Biochemist: The target is a polymerase nucleotidyl transferase domain-containing protein, with this sequence: MLPALDEQTGLLPLGRFGASLEEIKSHYVDDPRFAKSATRAEIWQHFESATDGIRSVIPVVCVWVGGSFLTDKIDPDDIDLVYWGEDVLVDQVTDPKDRYILQMFGMNQVRPATGLRVDTRYCLWHVFPEADRAHSVEHQSYALNRGYWDDFWMRKRNGAKEDPPQRPDALPQRGYFEVTLDGFHGV

The starting minibinder is: MKYKIHWKIGDKYFNFTYSEESVKKLLENYKKSGLIKSELKNEKGEITYIELLDGISIESIEELD

Here is the predicted structure of the unmutated complex.
Amino acid sequence: MLPALDEQTGLLPLGRFGASLEEIKSHYVDDPRFAKSATRAEIWQHFESATDGIRSVIPVVCVWVGGSFLTDKIDPDDIDLVYWGEDVLVDQVTDPKDRYILQMFGMNQVRPATGLRVDTRYCLWHVFPEADRAHSVEHQSYALNRGYWDDFWMRKRNGAKEDPPQRPDALPQRGYFEVTLDGFHGV
Amino acid sequence: MKYKIHWKIGDKYFNFTYSEESVKKLLENYKKSGLIKSELKNEKGEITYIELLDGISIESIEELD
């Protein structure tokens, strides 16, 4: 059961909540609340298409879903996504044409190139079995990205888009979803 | 009115579905970008193929019922 949007704020409660694709679609596309949305059905179809696209290149552990799509906004412009792949599996992708597709996701080029209404990032999950020795450059980068995107997805701009952000905009105001996709397959 | 666009990106093929508005915006953005190497049109003047400079092509555009 997904947490409900707060009636006063239109936002998820704080947290990273596990969700299925079916649960998110049910609550954020098919729910009568969004019956008048001109954008949500197409955005969702595009999200599914993008997800199938990156999964054709690598196993994808999970995707973090955030942004205004997970609010009571009737017509969000896109859906915000961070895909996570295991670095040991991603390193096995040597074909330059496949790496080109991964770069498109990582550099947020999917929408400019294809018109799919997705805003994407791609991050590496570093699996290291010895917790007390997890201090490599790879683990530090992984930990940094987990913190960066957790912080980024909890923020909300309260002012107009063209105005400079204010200090309260840096405070945690909302949660987001994590959807397990292929899970962990690497050794 | 919805459309299915058959893409070739690198050596992979993808099928994505768009609203008519989204297809018009996509094609308009490509014309402005200068990325189009060539294009073909049907007898109605509708675009059916686009070859792009960066190894991306639209292989067909199919109107859906």

Structural biologist: All structures and binding effects here are model predictions, not experimental findings.

Biochemist: The first mutant changes the binder's F to M at position 14 and D to E at position 54. F14, on strand 2, rests against the target's G53 and I101, while D54, in a loop, hydrogen-bonds to the target's Y100. Is binding better afterward, or not?

Structural biologist: Not. It's predicted to be far worse, with no reliable placement on the target. Flexible methionine may cover the surface by G53 less well than a flat ring, but either mutation could be responsible.

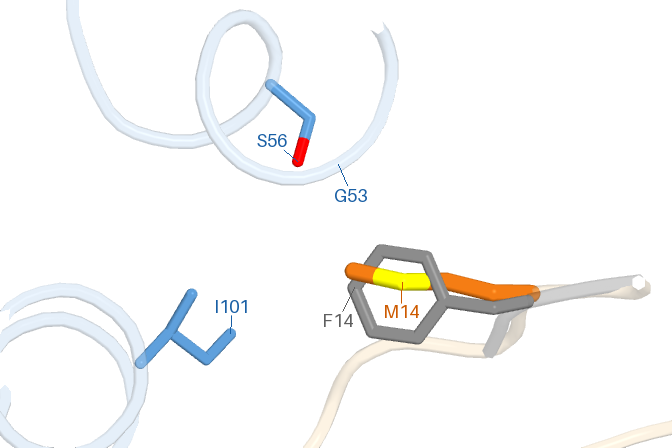
F to M at position 14 near target G53, S56 and I101, with the old side chain gray, the new one orange and target residues blue. Here and below, any dashes link polar atoms that lie close in one sampled model; the discussion ignores those that don't recur across predictions.

Biochemist: Take G to A at position 10 with Y to I at position 18. Loop residue G10 grazes the target's K97. Y18, on strand 2, contacts target H46, T114, G115 and L116 and hydrogen-bonds to the T114 backbone. Would I regret ordering this, binding-wise?

Structural biologist: Probably; predicted binding gets much worse, and the docking is uncertain. Isoleucine has neither tyrosine's reach nor its hydroxyl, which makes it the likelier culprit.

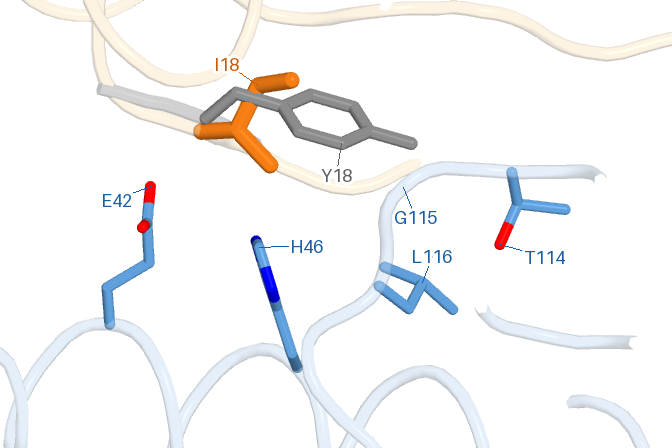
Y to I at position 18, overlaid on the baseline pose, near target H46, T114, G115 and L116.

Biochemist: Assess whether S to R at position 22 with Y to W at position 30 damages binding. Both sit on the binder's helix 1, S22 hydrogen-bonding to target E42 and Y30 to the backbone of target A113.

Structural biologist: It does; modelled binding suffers badly, leaving no trustworthy arrangement. Arginine could in principle pair with E42, but both replacements are bulkier and may not fit where the hydroxyls sit.

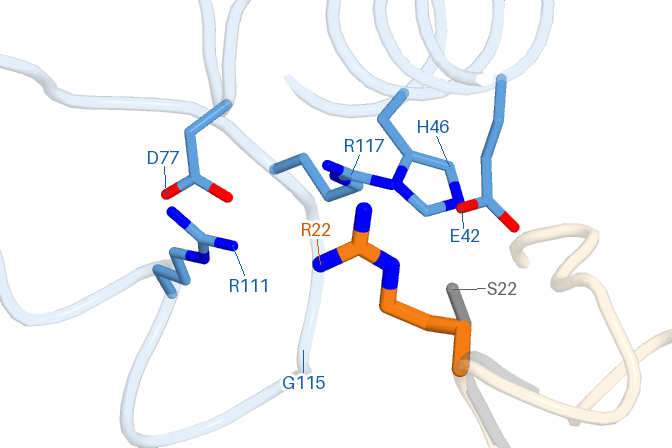
S to R at position 22, overlaid on the baseline pose, near target E42, R111 and R117.

Biochemist: Next is K to L at position 12 with Y to M at position 18. Besides Y18's contacts, that involves K12 on strand 2, which lies against target S56, V57 and I101 and salt-bridges to D98. Is binding better?

Structural biologist: No, it's predicted to be much worse, and the binder finds no convincing position. Leucine cannot form the salt bridge, and methionine cannot replace tyrosine's hydrogen bond. Either loss might suffice.

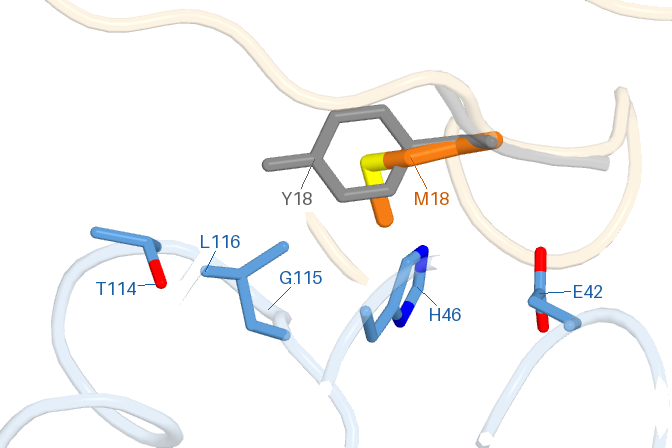
Y to M at position 18, overlaid on the baseline pose, near target H46, T114 and L116.

Biochemist: Would I regret N to P at position 15 with Y to R at position 18? N15 has no lasting target contact, whereas Y18 lies between the target's H46 and L116.

Structural biologist: Probably; expected binding drops sharply, with no dependable pose. Proline removes a backbone NH and may distort strand 2, while arginine brings charge to a spot that held an aromatic ring.

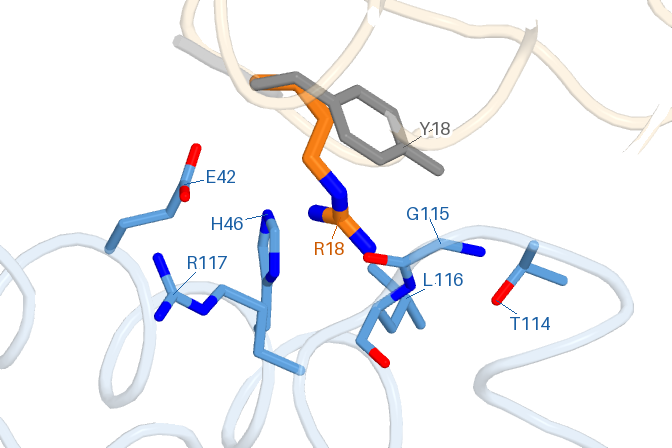
Y to R at position 18, overlaid on the baseline pose, near target H46, L116 and R117.

Biochemist: Assess W to Y at position 7 with L to T at position 26. W7 on strand 1 and L26 on helix 1 both press on the target's T114. Is binding damaged?

Structural biologist: It is, severely, in a prediction that cannot place the binder with confidence. Both replacements are smaller and more polar, so the nonpolar cover around T114 may thin out.

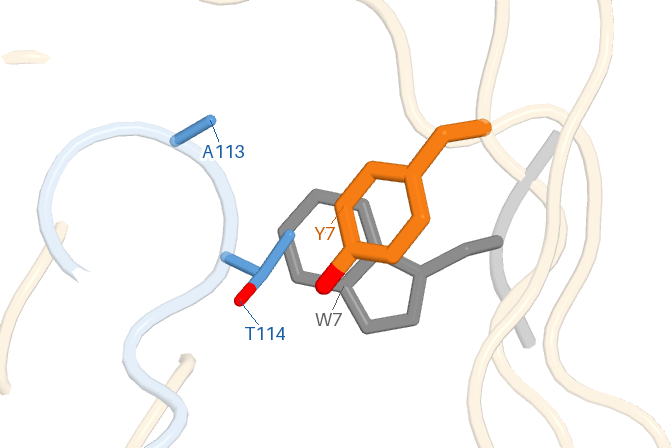
W to Y at position 7, near target A113 and T114.

Biochemist: Now Y to A at position 18 with D to E at position 54, where the old residues hydrogen-bond to the target's T114 backbone and Y100, respectively. Better, or not?

Structural biologist: Not. Predicted binding is worse, and the binder shifts. A18 only brushes target E42, Q45 and H46, and E54 leans on Y100 without hydrogen bonds. The binder's W7 gains a hydrogen bond to S49 and contacts with G53 and L116, while its D11 leaves K97. That rearrangement apparently fails to make up for the missing ring and bonds.

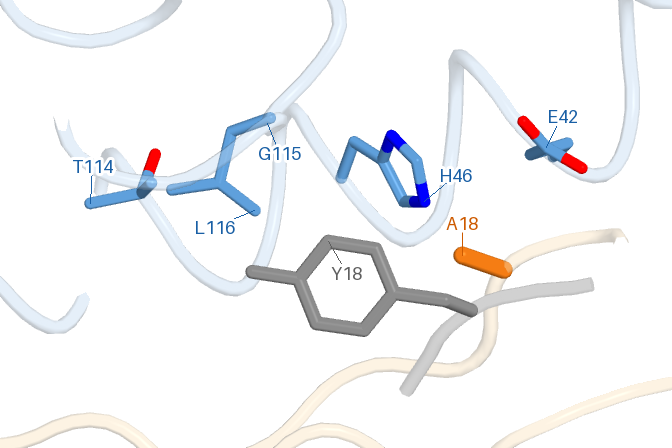
Y to A at position 18, near target E42, H46, T114 and L116.

Biochemist: Is S to T at position 19 with K to L at position 37 something I'd regret? S19 ends strand 2 and hydrogen-bonds to target E42 through backbone and side chain. K37, on strand 3, makes no regular target contact.

Structural biologist: Probably; computed binding is far weaker, and the placement is unreliable. Threonine keeps the hydroxyl, so the contacts offer no clear explanation. Its methyl might crowd E42, or L37 might disturb the fold.

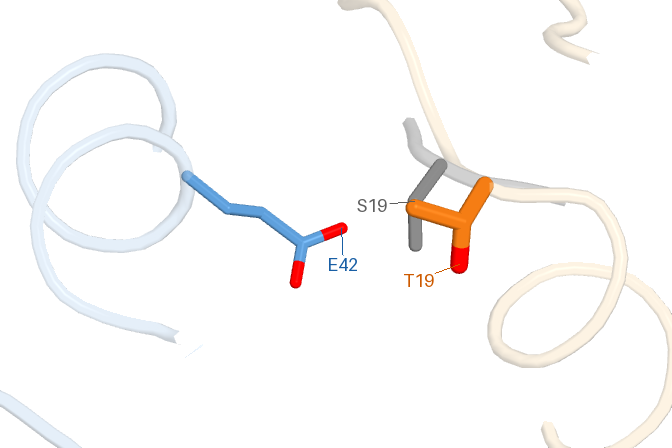
S to T at position 19, beside target E42.

Biochemist: Assess whether F to M at position 16 with L to E at position 26 damages binding. F16, on strand 2, touches target S49, T114 and L116, and L26 also meets T114.

Structural biologist: It does; predicted binding suffers greatly, with no settled pose. Losing a ring and adding a carboxylate probably both sit poorly on this largely nonpolar patch.

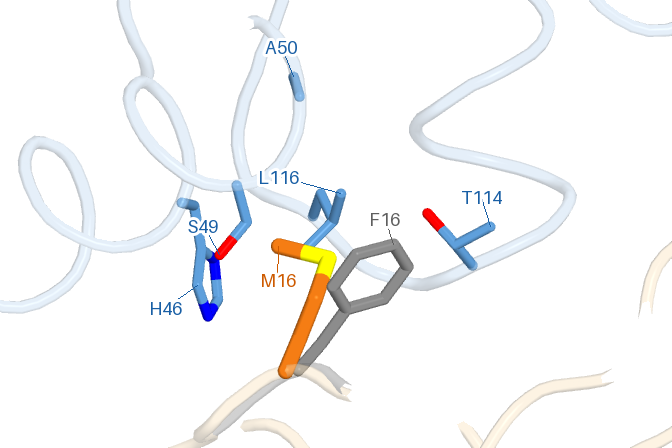
F to M at position 16, overlaid on the baseline pose, near target S49, T114 and L116.

Biochemist: What about K to R at position 12 with L to D at position 26? K12 pairs with the target's D98, and L26 covers its T114. Is binding better?

Structural biologist: No, it's far worse in the model, and the docking is doubtful. Arginine keeps the positive charge, so I suspect the aspartate more. Every polar replacement for L26 so far accompanies a large loss, though always alongside another mutation.

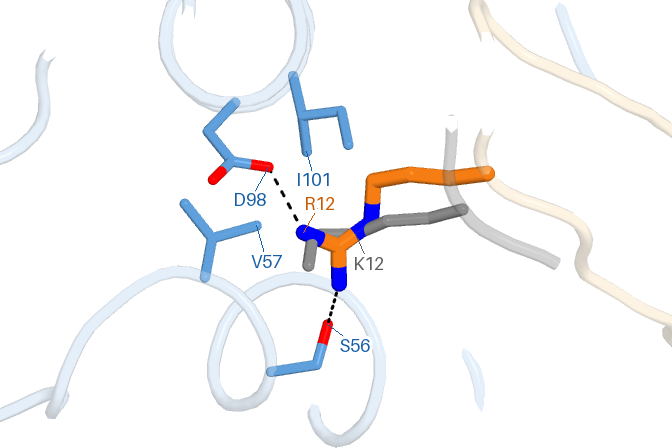
K to R at position 12, near target S56, V57, D98 and I101.

Biochemist: Would I regret S to A at position 22 with D to L at position 54? The old residues hydrogen-bond to target E42 and Y100, respectively.

Structural biologist: Probably; expected binding falls steeply, and no credible complex emerges. Neither new side chain can hydrogen-bond, which may loosen both ends of the interface together.

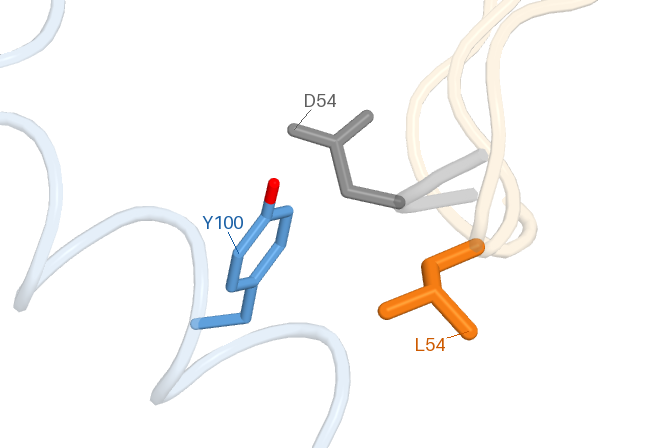
D to L at position 54, overlaid on the baseline pose, beside target Y100.

Biochemist: Assess G to N at position 10 with Y to H at position 30. G10 skims target K97, and Y30 bonds to the target's A113 backbone. Does binding suffer?

Structural biologist: It does, heavily, in the prediction, and the binder's position is unclear. Histidine may be too short to reach A113 as tyrosine's hydroxyl does.

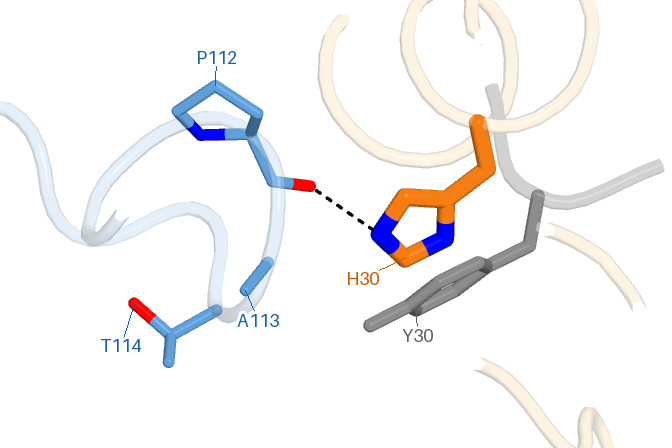
Y to H at position 30, near target P112, A113 and T114.

Biochemist: Now G to N at position 10 with T to I at position 17. G10 has that faint K97 contact, and T17, on strand 2, makes a backbone hydrogen bond to target H46. Is binding better, or not?

Structural biologist: Better, yes, by prediction, and this becomes the baseline. N10 rests on target Y100, and I17's backbone bonds to both Q45 and H46. The binder's K12 trades contact with V57 for K97, while its D11 loses the K97 salt bridge but also an unfavorable approach to D95. Isoleucine suits strands and may steady this one, though the credit can't be divided. With N10 tolerated here, H30 looks more suspect in the previous mutant.

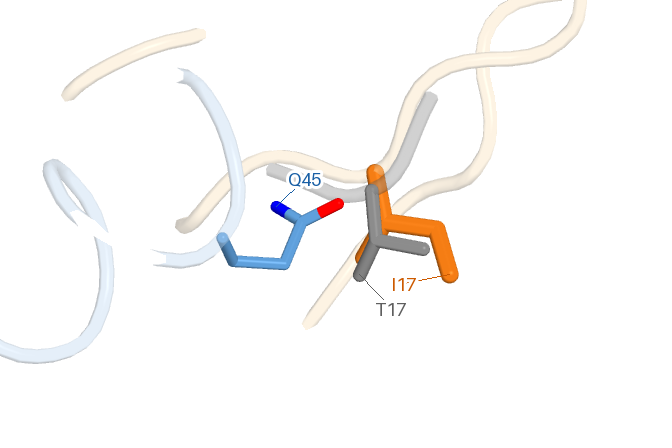
T to I at position 17, beside target Q45.

Biochemist: On that baseline, would I regret L to F at position 26 with Y to F at position 30? L26 contacts target T114, and Y30 bonds to the A113 backbone.

Structural biologist: Probably; predicted binding gets far worse. F26 lies against target G115 instead, and F30, lacking the hydroxyl, only grazes P112 and A113. The binder's K25 gains a salt bridge to D77 but nears the like-charged R111. Helix 1 seems to need both the hydrogen bond and a close fit on T114, though the two aren't separated here.

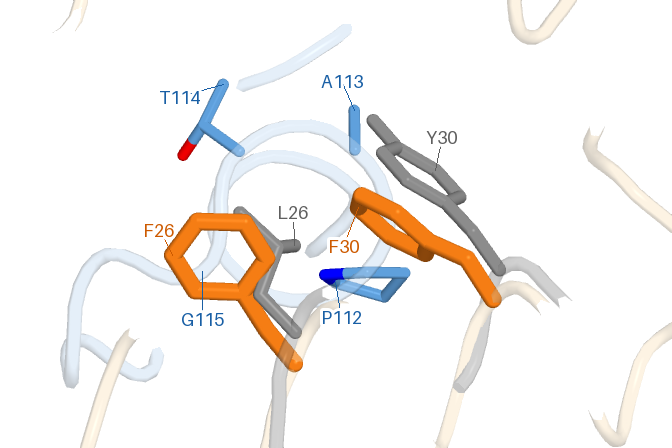
L to F at position 26 and Y to F at position 30, near target P112, A113, T114 and G115.

Biochemist: Assess whether N to A at position 10 with L to Q at position 53 damages binding. N10 sits on target Y100, and L53, on strand 4, has no consistent target contact.

Structural biologist: It doesn't; modelled binding improves, and both mutations join the baseline. A10 nestles against target K97 and Y100, while Q53 just brushes Y100. A methyl may suit the lysine's hydrocarbon stem and the tyrosine ring, although Q53 could contribute too. This also points to I18, rather than A10, in their earlier pairing.

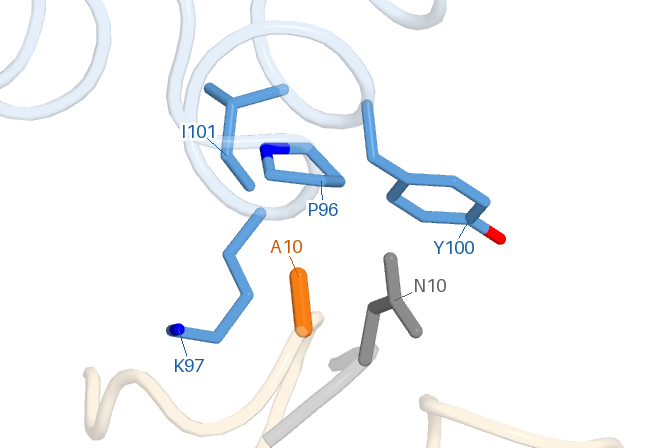
N to A at position 10, near target P96, K97, Y100 and I101.

Biochemist: Take K to V at position 12 with D to P at position 54. In this baseline, K12 salt-bridges to target D98, and D54 only lightly contacts Y100. Better, or not?

Structural biologist: Not. It's predicted to be much worse, and the binder moves. V12 lands on target K97 and Y100, displacing A10 and D11 from their contacts, and P54 sits clear of the target. The binder's F14 picks up Y100 and M104, and F16 picks up A50. The lost salt bridge may have held the binder in register, though proline could also reshape its loop.

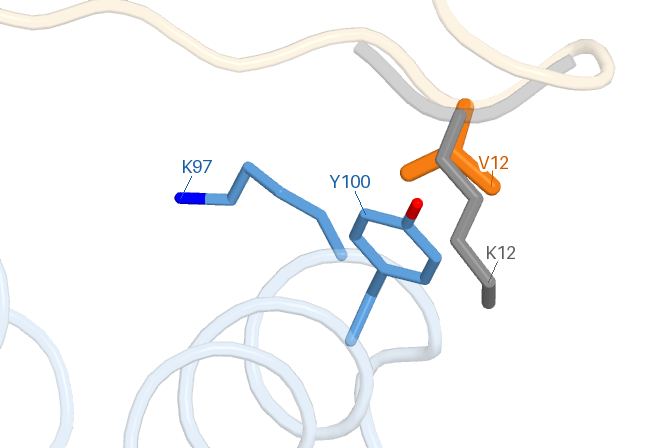
K to V at position 12, with the old binder overlaid on the new pose, near target K97 and Y100.

Biochemist: Which design comes out best overall?

Structural biologist: The one with G to A at position 10, T to I at position 17 and L to Q at position 53. It has a confidently modelled interface and is predicted to bind far better than the start: MKYKIHWKIADKYFNFIYSEESVKKLLENYKKSGLIKSELKNEKGEITYIELQDGISIESIEELD

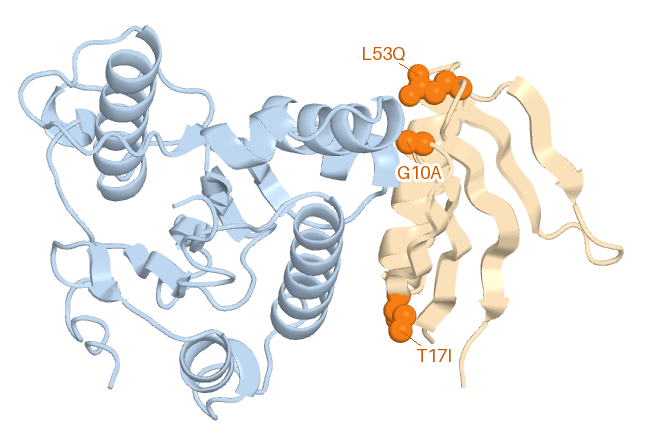
The final complex, with the target pale blue, the binder pale orange and side chains that differ from the start as orange spheres.

Biochemist: So what does this target want from a binder?

Structural biologist: The predictions favor aromatic and nonpolar cover around the target's T114 to L116, supplied by the binder's W7, F16, Y18 and L26, with F14 on the target's I101. They favor well-placed hydroxyls: Y18 and Y30 for the T114 and A113 backbone, and small serines at 19 and 22 for E42. Binder position 12 appears to need a positive charge for D98, position 10 does well with alanine against K97 and Y100, and isoleucine at 17 suits the strand beside Q45 and H46.

They disfavor replacing Y18 or Y30, shrinking the other aromatics, putting polar or bulkier residues at 26, and introducing proline at 15 or 54. Since every mutant changes two residues, each of these preferences remains an inference.